Student: How does a binder grip a patch of greasy helices edged with charged side chains?

Tutor: It has to cover the nonpolar surface closely while finding partners for the polar groups it buries. Here that surface belongs to the RNase III domain of Ribonuclease 3 from Wolbachia sp. subsp. Drosophila simulans. All the structures and binding effects we discuss are computed, and none is measured.

Student: The target sequence is: NDAISKIIDYKFTNYAILEEALTHPSVNKRNSKNQIVSYERLEFLGDSVLNMVVSATLFKLFPEEKEGALAKRKTDLVCGNTIANVAKEIKLGSFIIMNNSERCNGGRCNLKNLENSLEALIGAIYIDGG

The starting nanobody is: QVQLVESGGGVVQAGGSLRLSCAASGSISWSDYLAWYRQAPGNVRRLVAAIIVILRTENYEDSVRGRFTISRDNAENTVSLQMNSLKPEDTAIYYCNVLRFPVRSGVMSDSWGQGTQVTVSS

Computed backbone of the complex, before any changes:
Amino acid sequence: NDAISKIIDYKFTNYAILEEALTHPSVNKRNSKNQIVSYERLEFLGDSVLNMVVSATLFKLFPEEKEGALAKRKTDLVCGNTIANVAKEIKLGSFIIMNNSERCNGGRCNLKNLENSLEALIGAIYIDGG
Amino acid sequence: QVQLVESGGGVVQAGGSLRLSCAASGSISWSDYLAWYRQAPGNVRRLVAAIIVILRTENYEDSVRGRFTISRDNAENTVSLQMNSLKPEDTAIYYCNVLRFPVRSGVMSDSWGQGTQVTVSS
């Protein structure tokens, strides 16, 4: 928890949502209410949260630019390849919870897993109150 | 508000190097934007380099790309600008900037340092 908090600049209060954000679908885990506890729904939310943060920042910083220029800047910043590379750079793969098959097939270095988990973390931060 | 204090400015010969540092009092959060701006005499303040904290992506104005490096030290809560291969046109007051974006409230705010002078002599 302390290690992940430093690399994402956020300290979670609800550790269950953090664990969910770090749990790959291959674990196939469910809570006591039979709800799936892996990162897909948080990834869905996190994609929107990240886009909103970046859009609001660009809007504030470049007040004389038209929407087309702002859109191009945003596309460059939040494309899936960029997100995956950030997740790789911070070594997020070592925190992802996955089954043995996924791990043995290189799941910790898989770019899609890295992208999805980082987006899920952003969704989790939003839910947690960040 | 985050309070920001710059240091490391001074006079240097063309081709030389300087490292600016910006100490932040207060928390830097995942949704914040960290930047260095500069203002040459008679000109407006312009972006030099920036980091979006969660994305760690570095953005540079074209004239400094490859020569300047923006970086962040989480342990010291500092933002630095390493300036190499300095040119007389880099002479300016350099300002540290934090743009706060508390996502829940949606109210963005700027924090600025007082500035530090960089003078590059030929």

Numbering runs sequentially along each chain, with no antibody scheme. Is I54V, in the binder's CDR2, predicted to strengthen or weaken binding?

Tutor: Neither; predicted binding stays about the same. Isoleucine rests against target I122, and valine keeps that contact while also touching L50. Either branched side chain seems to suit this greasy spot. The starting design remains the running best.

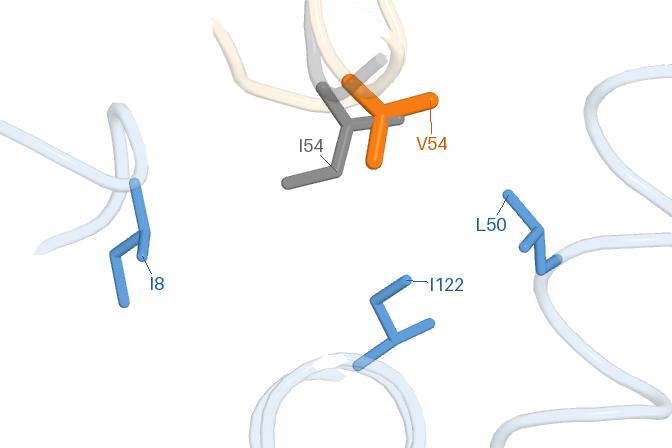
I54V beside target I8, L50 and I122, with the old side chain gray, the new one orange and target residues blue. Only one of the repeated predictions is pictured each time, with dashes for its possible hydrogen bonds; the discussion ignores those that don't recur across predictions.

Student: Is the W30Y variant, in CDR1, predicted to be the better binder?

Tutor: No, predicted worse, so W30 stays. Tryptophan lies against target D9, Y10, V53, I122, I125 and G130, with hydrogen bonds to the backbone at D9 and G130. Tyrosine retains only I125 and G130, including the latter bond. Its smaller ring probably cannot span the site.

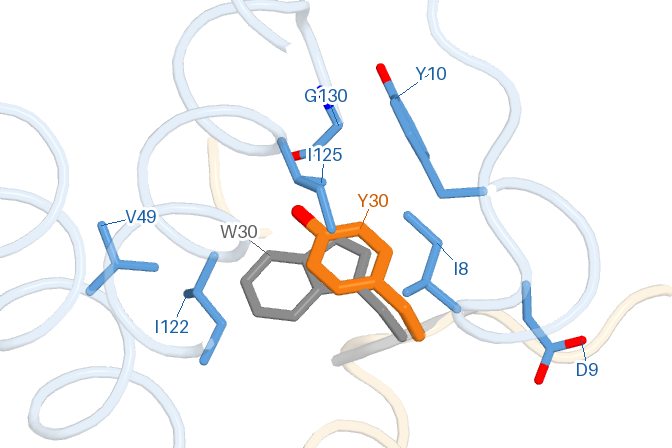
W30Y with target I8, D9, Y10, V49, I122, I125 and G130.

Student: What does L55F, in CDR2, do to affinity?

Tutor: It reduces predicted affinity and is dropped. Phenylalanine keeps leucine's contacts with target L50 and L77 and adds V54. However, binder W30 loses its packing against target D9 and G130, and binder S31 leaves target V53. The bulkier ring may disturb how CDR1 sits.

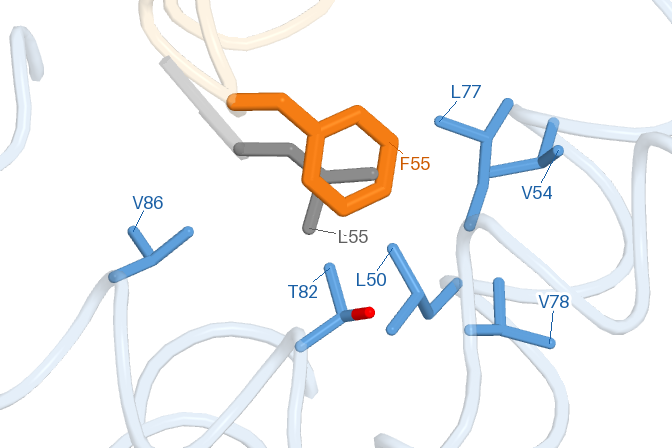
L55F with target L50, V54, L77, V78, T82 and V86.

Student: Characterise the binding outcome of F101P, in CDR3.

Tutor: Essentially unchanged binding in the model, so we keep F101. Its ring covers target M52, V53 and A56, whereas proline reaches only V53. Binder W30 also trades target D9 and Y10 for V49. The ring at 101 apparently contributes less than its contacts suggest.

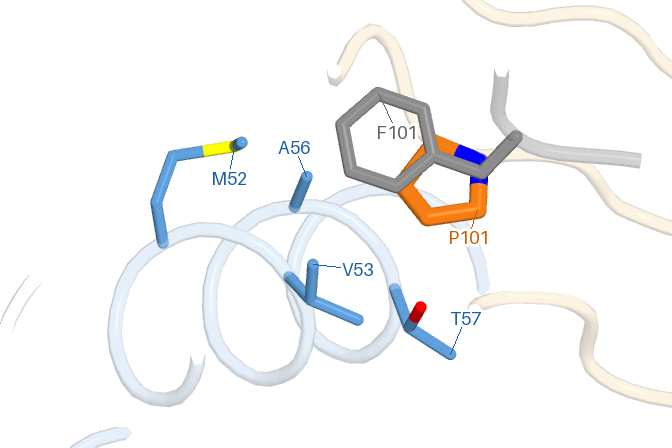
F101P with target M52, V53, A56 and T57.

Student: Is L99F, also in CDR3, expected to strengthen or weaken binding?

Tutor: Expected to strengthen it, and it becomes the running best. Leucine touches target T57, K60 and L61, phenylalanine only K60. Binder Y33 now meets K60 too, and binder A50 meets L61, though some contacts with target V53 and I122 go. An aromatic face can lie well along lysine's hydrocarbon stem, but the contacts alone don't explain the gain.

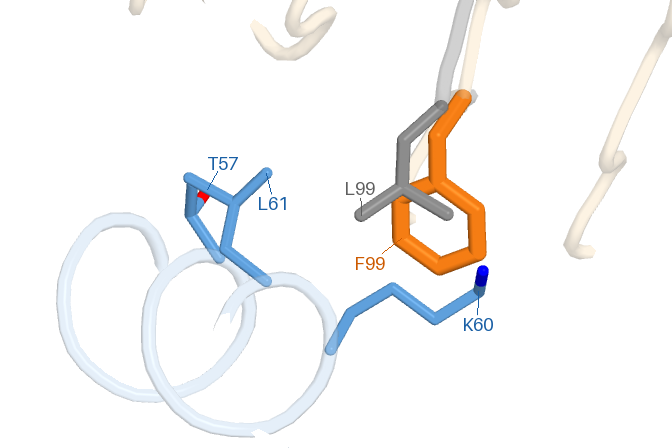
L99F with target T57, K60 and L61.

Student: Does D110W, in CDR3, make a better binder?

Tutor: No, it is predicted worse, and D110 stays. Aspartate forms a salt bridge with target K60, while tryptophan merely leans on that lysine. Binder W30 also loses packing against target D9, V49 and V53. Lost charge pairing, added bulk or both could be responsible.

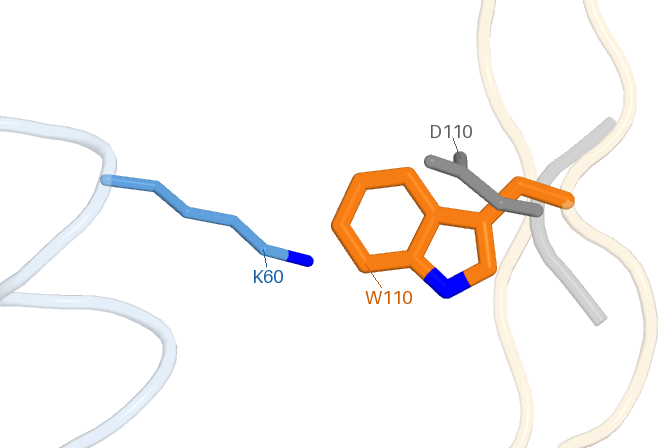
D110W with target K60, the old binder laid onto the new pose.

Student: What does W30F do to affinity?

Tutor: It lowers computed affinity, so tryptophan is retained. Phenylalanine holds on to target V49, I125 and G130, but gives up Y10, V53 and D9, including the backbone hydrogen bond. Both single rings fall short, which suggests that this site rewards the breadth of tryptophan.

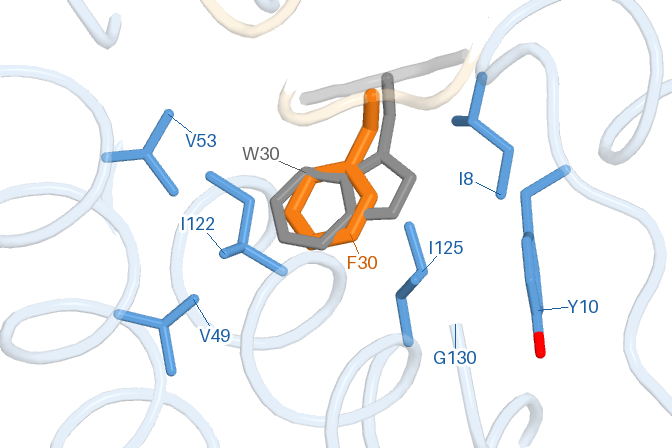
W30F with target I8, Y10, V49, V53, I122, I125 and G130.

Student: Characterise the outcome of N59R, in CDR2.

Tutor: Impaired binding is predicted, and the change is discarded. Asparagine only grazes target F62 and R73. Arginine brings a positive charge close to R73, so repulsion is a likely cause. Contacts shift elsewhere too, with binder A50 leaving target L61.

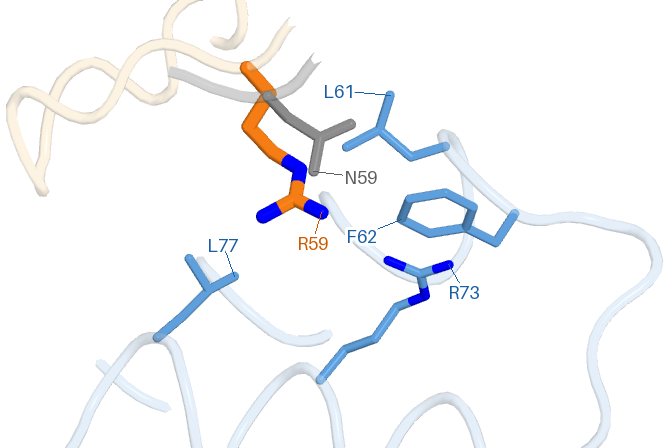
N59R with target L61, F62, R73 and L77.

Student: With F99 now in place, is L55F predicted to strengthen or weaken binding?

Tutor: Predicted to weaken it greatly, so L55 stays. Here leucine already reaches target L50, V54 and L77, and phenylalanine adds no new partner. Binder W30 again loses packing against target D9 and G130, and now V49 as well. The repeated pattern suggests that the ring is too bulky to fit without shifting the binder.

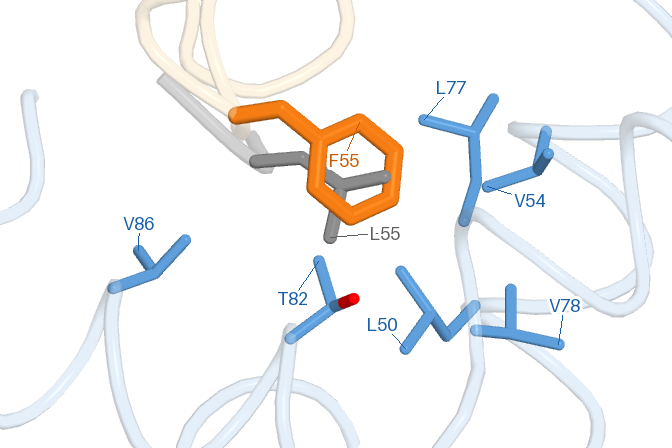
L55F with target L50, V54, L77, V78, T82 and V86.

Student: Is the D110H variant predicted to be the better binder?

Tutor: No, predicted comparable, and the running best keeps D110. The salt bridge to target K60 gives way to a glancing contact, while binder W30 gains target I122, and binder S31 and F101 gain target V53. So the bridge looks dispensable, and tryptophan's penalty at this position probably involves more than lost charge.

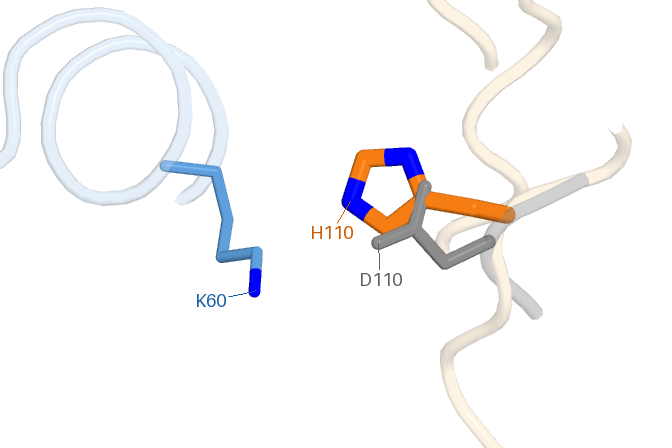
D110H with target K60.

Student: What does D32N, in CDR1, do to affinity?

Tutor: It raises predicted affinity and is carried forward. Aspartate has no lasting contact with the target. Asparagine sits against target T57 and hydrogen-bonds to it and to the backbone of target V53. Its neutral amide can donate hydrogen bonds, which a carboxylate cannot, and is probably easier to bury. Binder S29 and W30 also gain hydrogen bonds to target D9, although W30 sheds some packing.

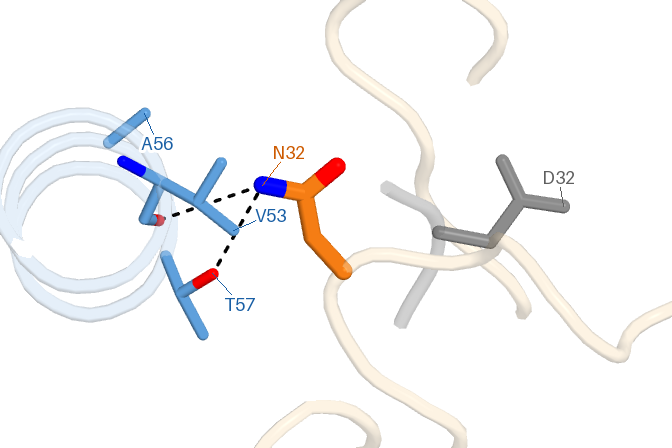
D32N with target V53, A56 and T57.

Student: Characterise the outcome of V103W, in CDR3.

Tutor: Improved binding in the model, giving a new running best. Valine touches target M52 and Y126. Tryptophan gives up M52 but spreads across V49, V53, I122, I125, Y126 and G130. It plausibly fills a nonpolar hollow that valine only borders, including surface that binder W30 covers in earlier designs.

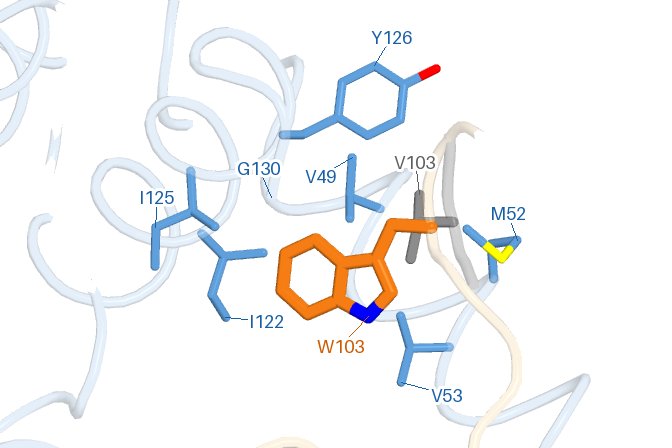
V103W with target V49, M52, V53, I122, I125, Y126 and G130.

Student: Is the reversal F99L expected to strengthen or weaken binding?

Tutor: Expected to weaken it sharply, so F99 stays. Both side chains touch target K60, and the differences lie with their neighbours. Binder Y33 loses its hydrogen bond to K60, while binder N32 loses its bond to the target V53 backbone and its packing against target T57. The ring may help hold CDR1 in position.

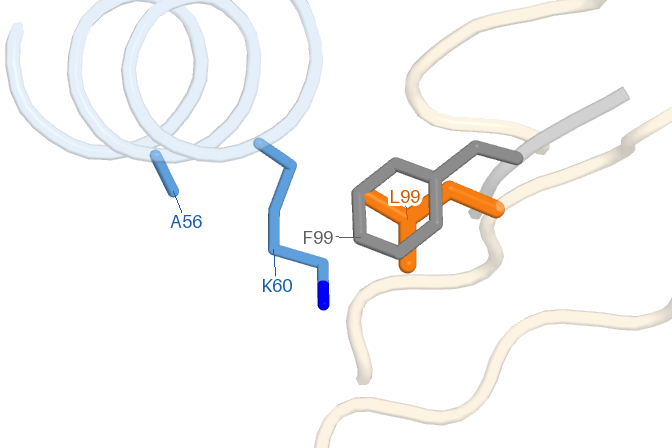
F99L with target A56 and K60.

Student: Does R104T, in CDR3, make a better binder?

Tutor: No, predicted worse, and we keep R104. Arginine hydrogen-bonds to the backbone of target Y126 and I127 and lies against Y126 and G129. Threonine only brushes I125 and G129, and binder N32 loses contacts too, although binder S105 gains a backbone bond to G129. Arginine's reach and donor groups probably suit the exposed carbonyls at this helix end.

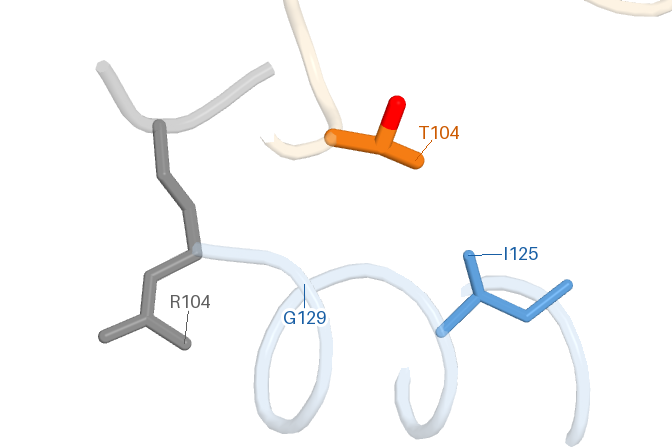
R104T with target I125 and G129, the old binder laid onto the new pose.

Student: What does N32H do to affinity?

Tutor: It reduces predicted affinity by a large margin, so N32 remains. Histidine touches target V53 but makes neither of asparagine's hydrogen bonds. The bonds from binder Y33 to target K60 and from binder N59 to target R73 also disappear. With both aspartate and histidine faring worse, the site seems to need the amide's particular size and geometry.

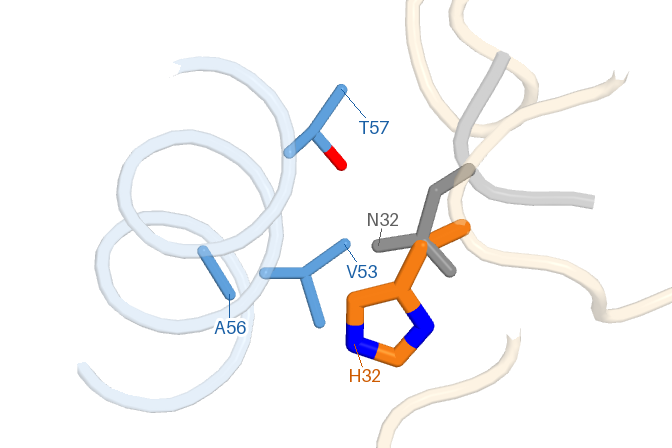
N32H with target V53, A56 and T57.

Student: Characterise the outcome of I52N, in CDR2.

Tutor: Severely impaired binding is predicted, and I52 is kept. Isoleucine rests against target T57, whereas asparagine finds no stable partner. Binder S29 and W30 lose hydrogen bonds to target D9, and binder N32 loses its bond to the target V53 backbone. An unpaired polar group in these largely nonpolar surroundings may unsettle the neighbouring loop.

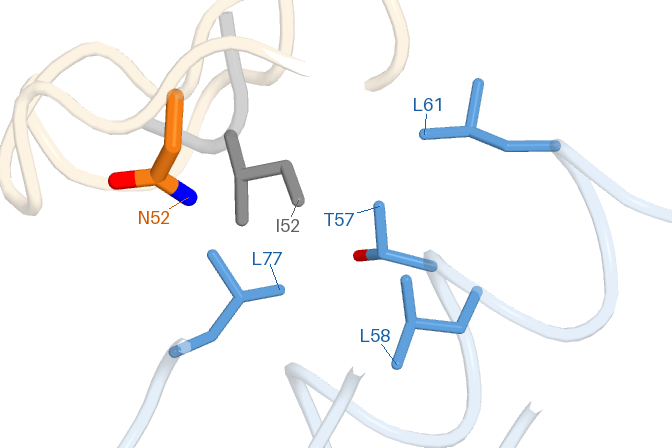
I52N with target T57, L58, L61 and L77.

Student: Which design comes out best overall?

Tutor: The one carrying D32N+L99F+V103W. It is predicted to bind far better than the start, and its interface is modelled with confidence.

Its sequence is: QVQLVESGGGVVQAGGSLRLSCAASGSISWSNYLAWYRQAPGNVRRLVAAIIVILRTENYEDSVRGRFTISRDNAENTVSLQMNSLKPEDTAIYYCNVFRFPWRSGVMSDSWGQGTQVTVSS

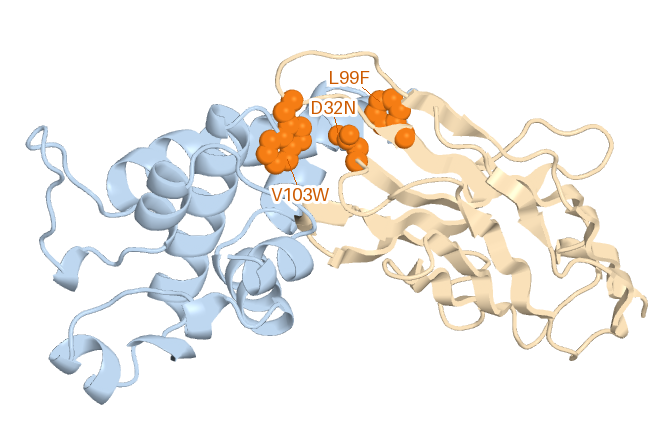
The whole final complex, with the target pale blue, the binder pale orange and side chains that differ from the start as orange spheres.

Student: So what does this target want from a binder?

Tutor: The predictions favor nonpolar side chains sized to each spot. That means tryptophan at binder 103 over target V49, V53 and I122, tryptophan at 30 near target D9 and I125, and phenylalanine at 99 against target K60. CDR2 does well with aliphatic residues: isoleucine at 52, isoleucine or valine at 54, and leucine at 55.

They also favor well-placed hydrogen-bond donors, namely asparagine at binder 32 for target T57 and the V53 backbone, and arginine at 104 for the backbone of target Y126 and I127. Binder 101 tolerates proline and 110 tolerates histidine, at least in the designs tested.

On the binder, they argue against smaller rings at 30, aspartate or histidine at 32, asparagine at 52, phenylalanine at 55, leucine at 99, a short side chain at 104, tryptophan at 110, and a positive charge at 59 facing target R73.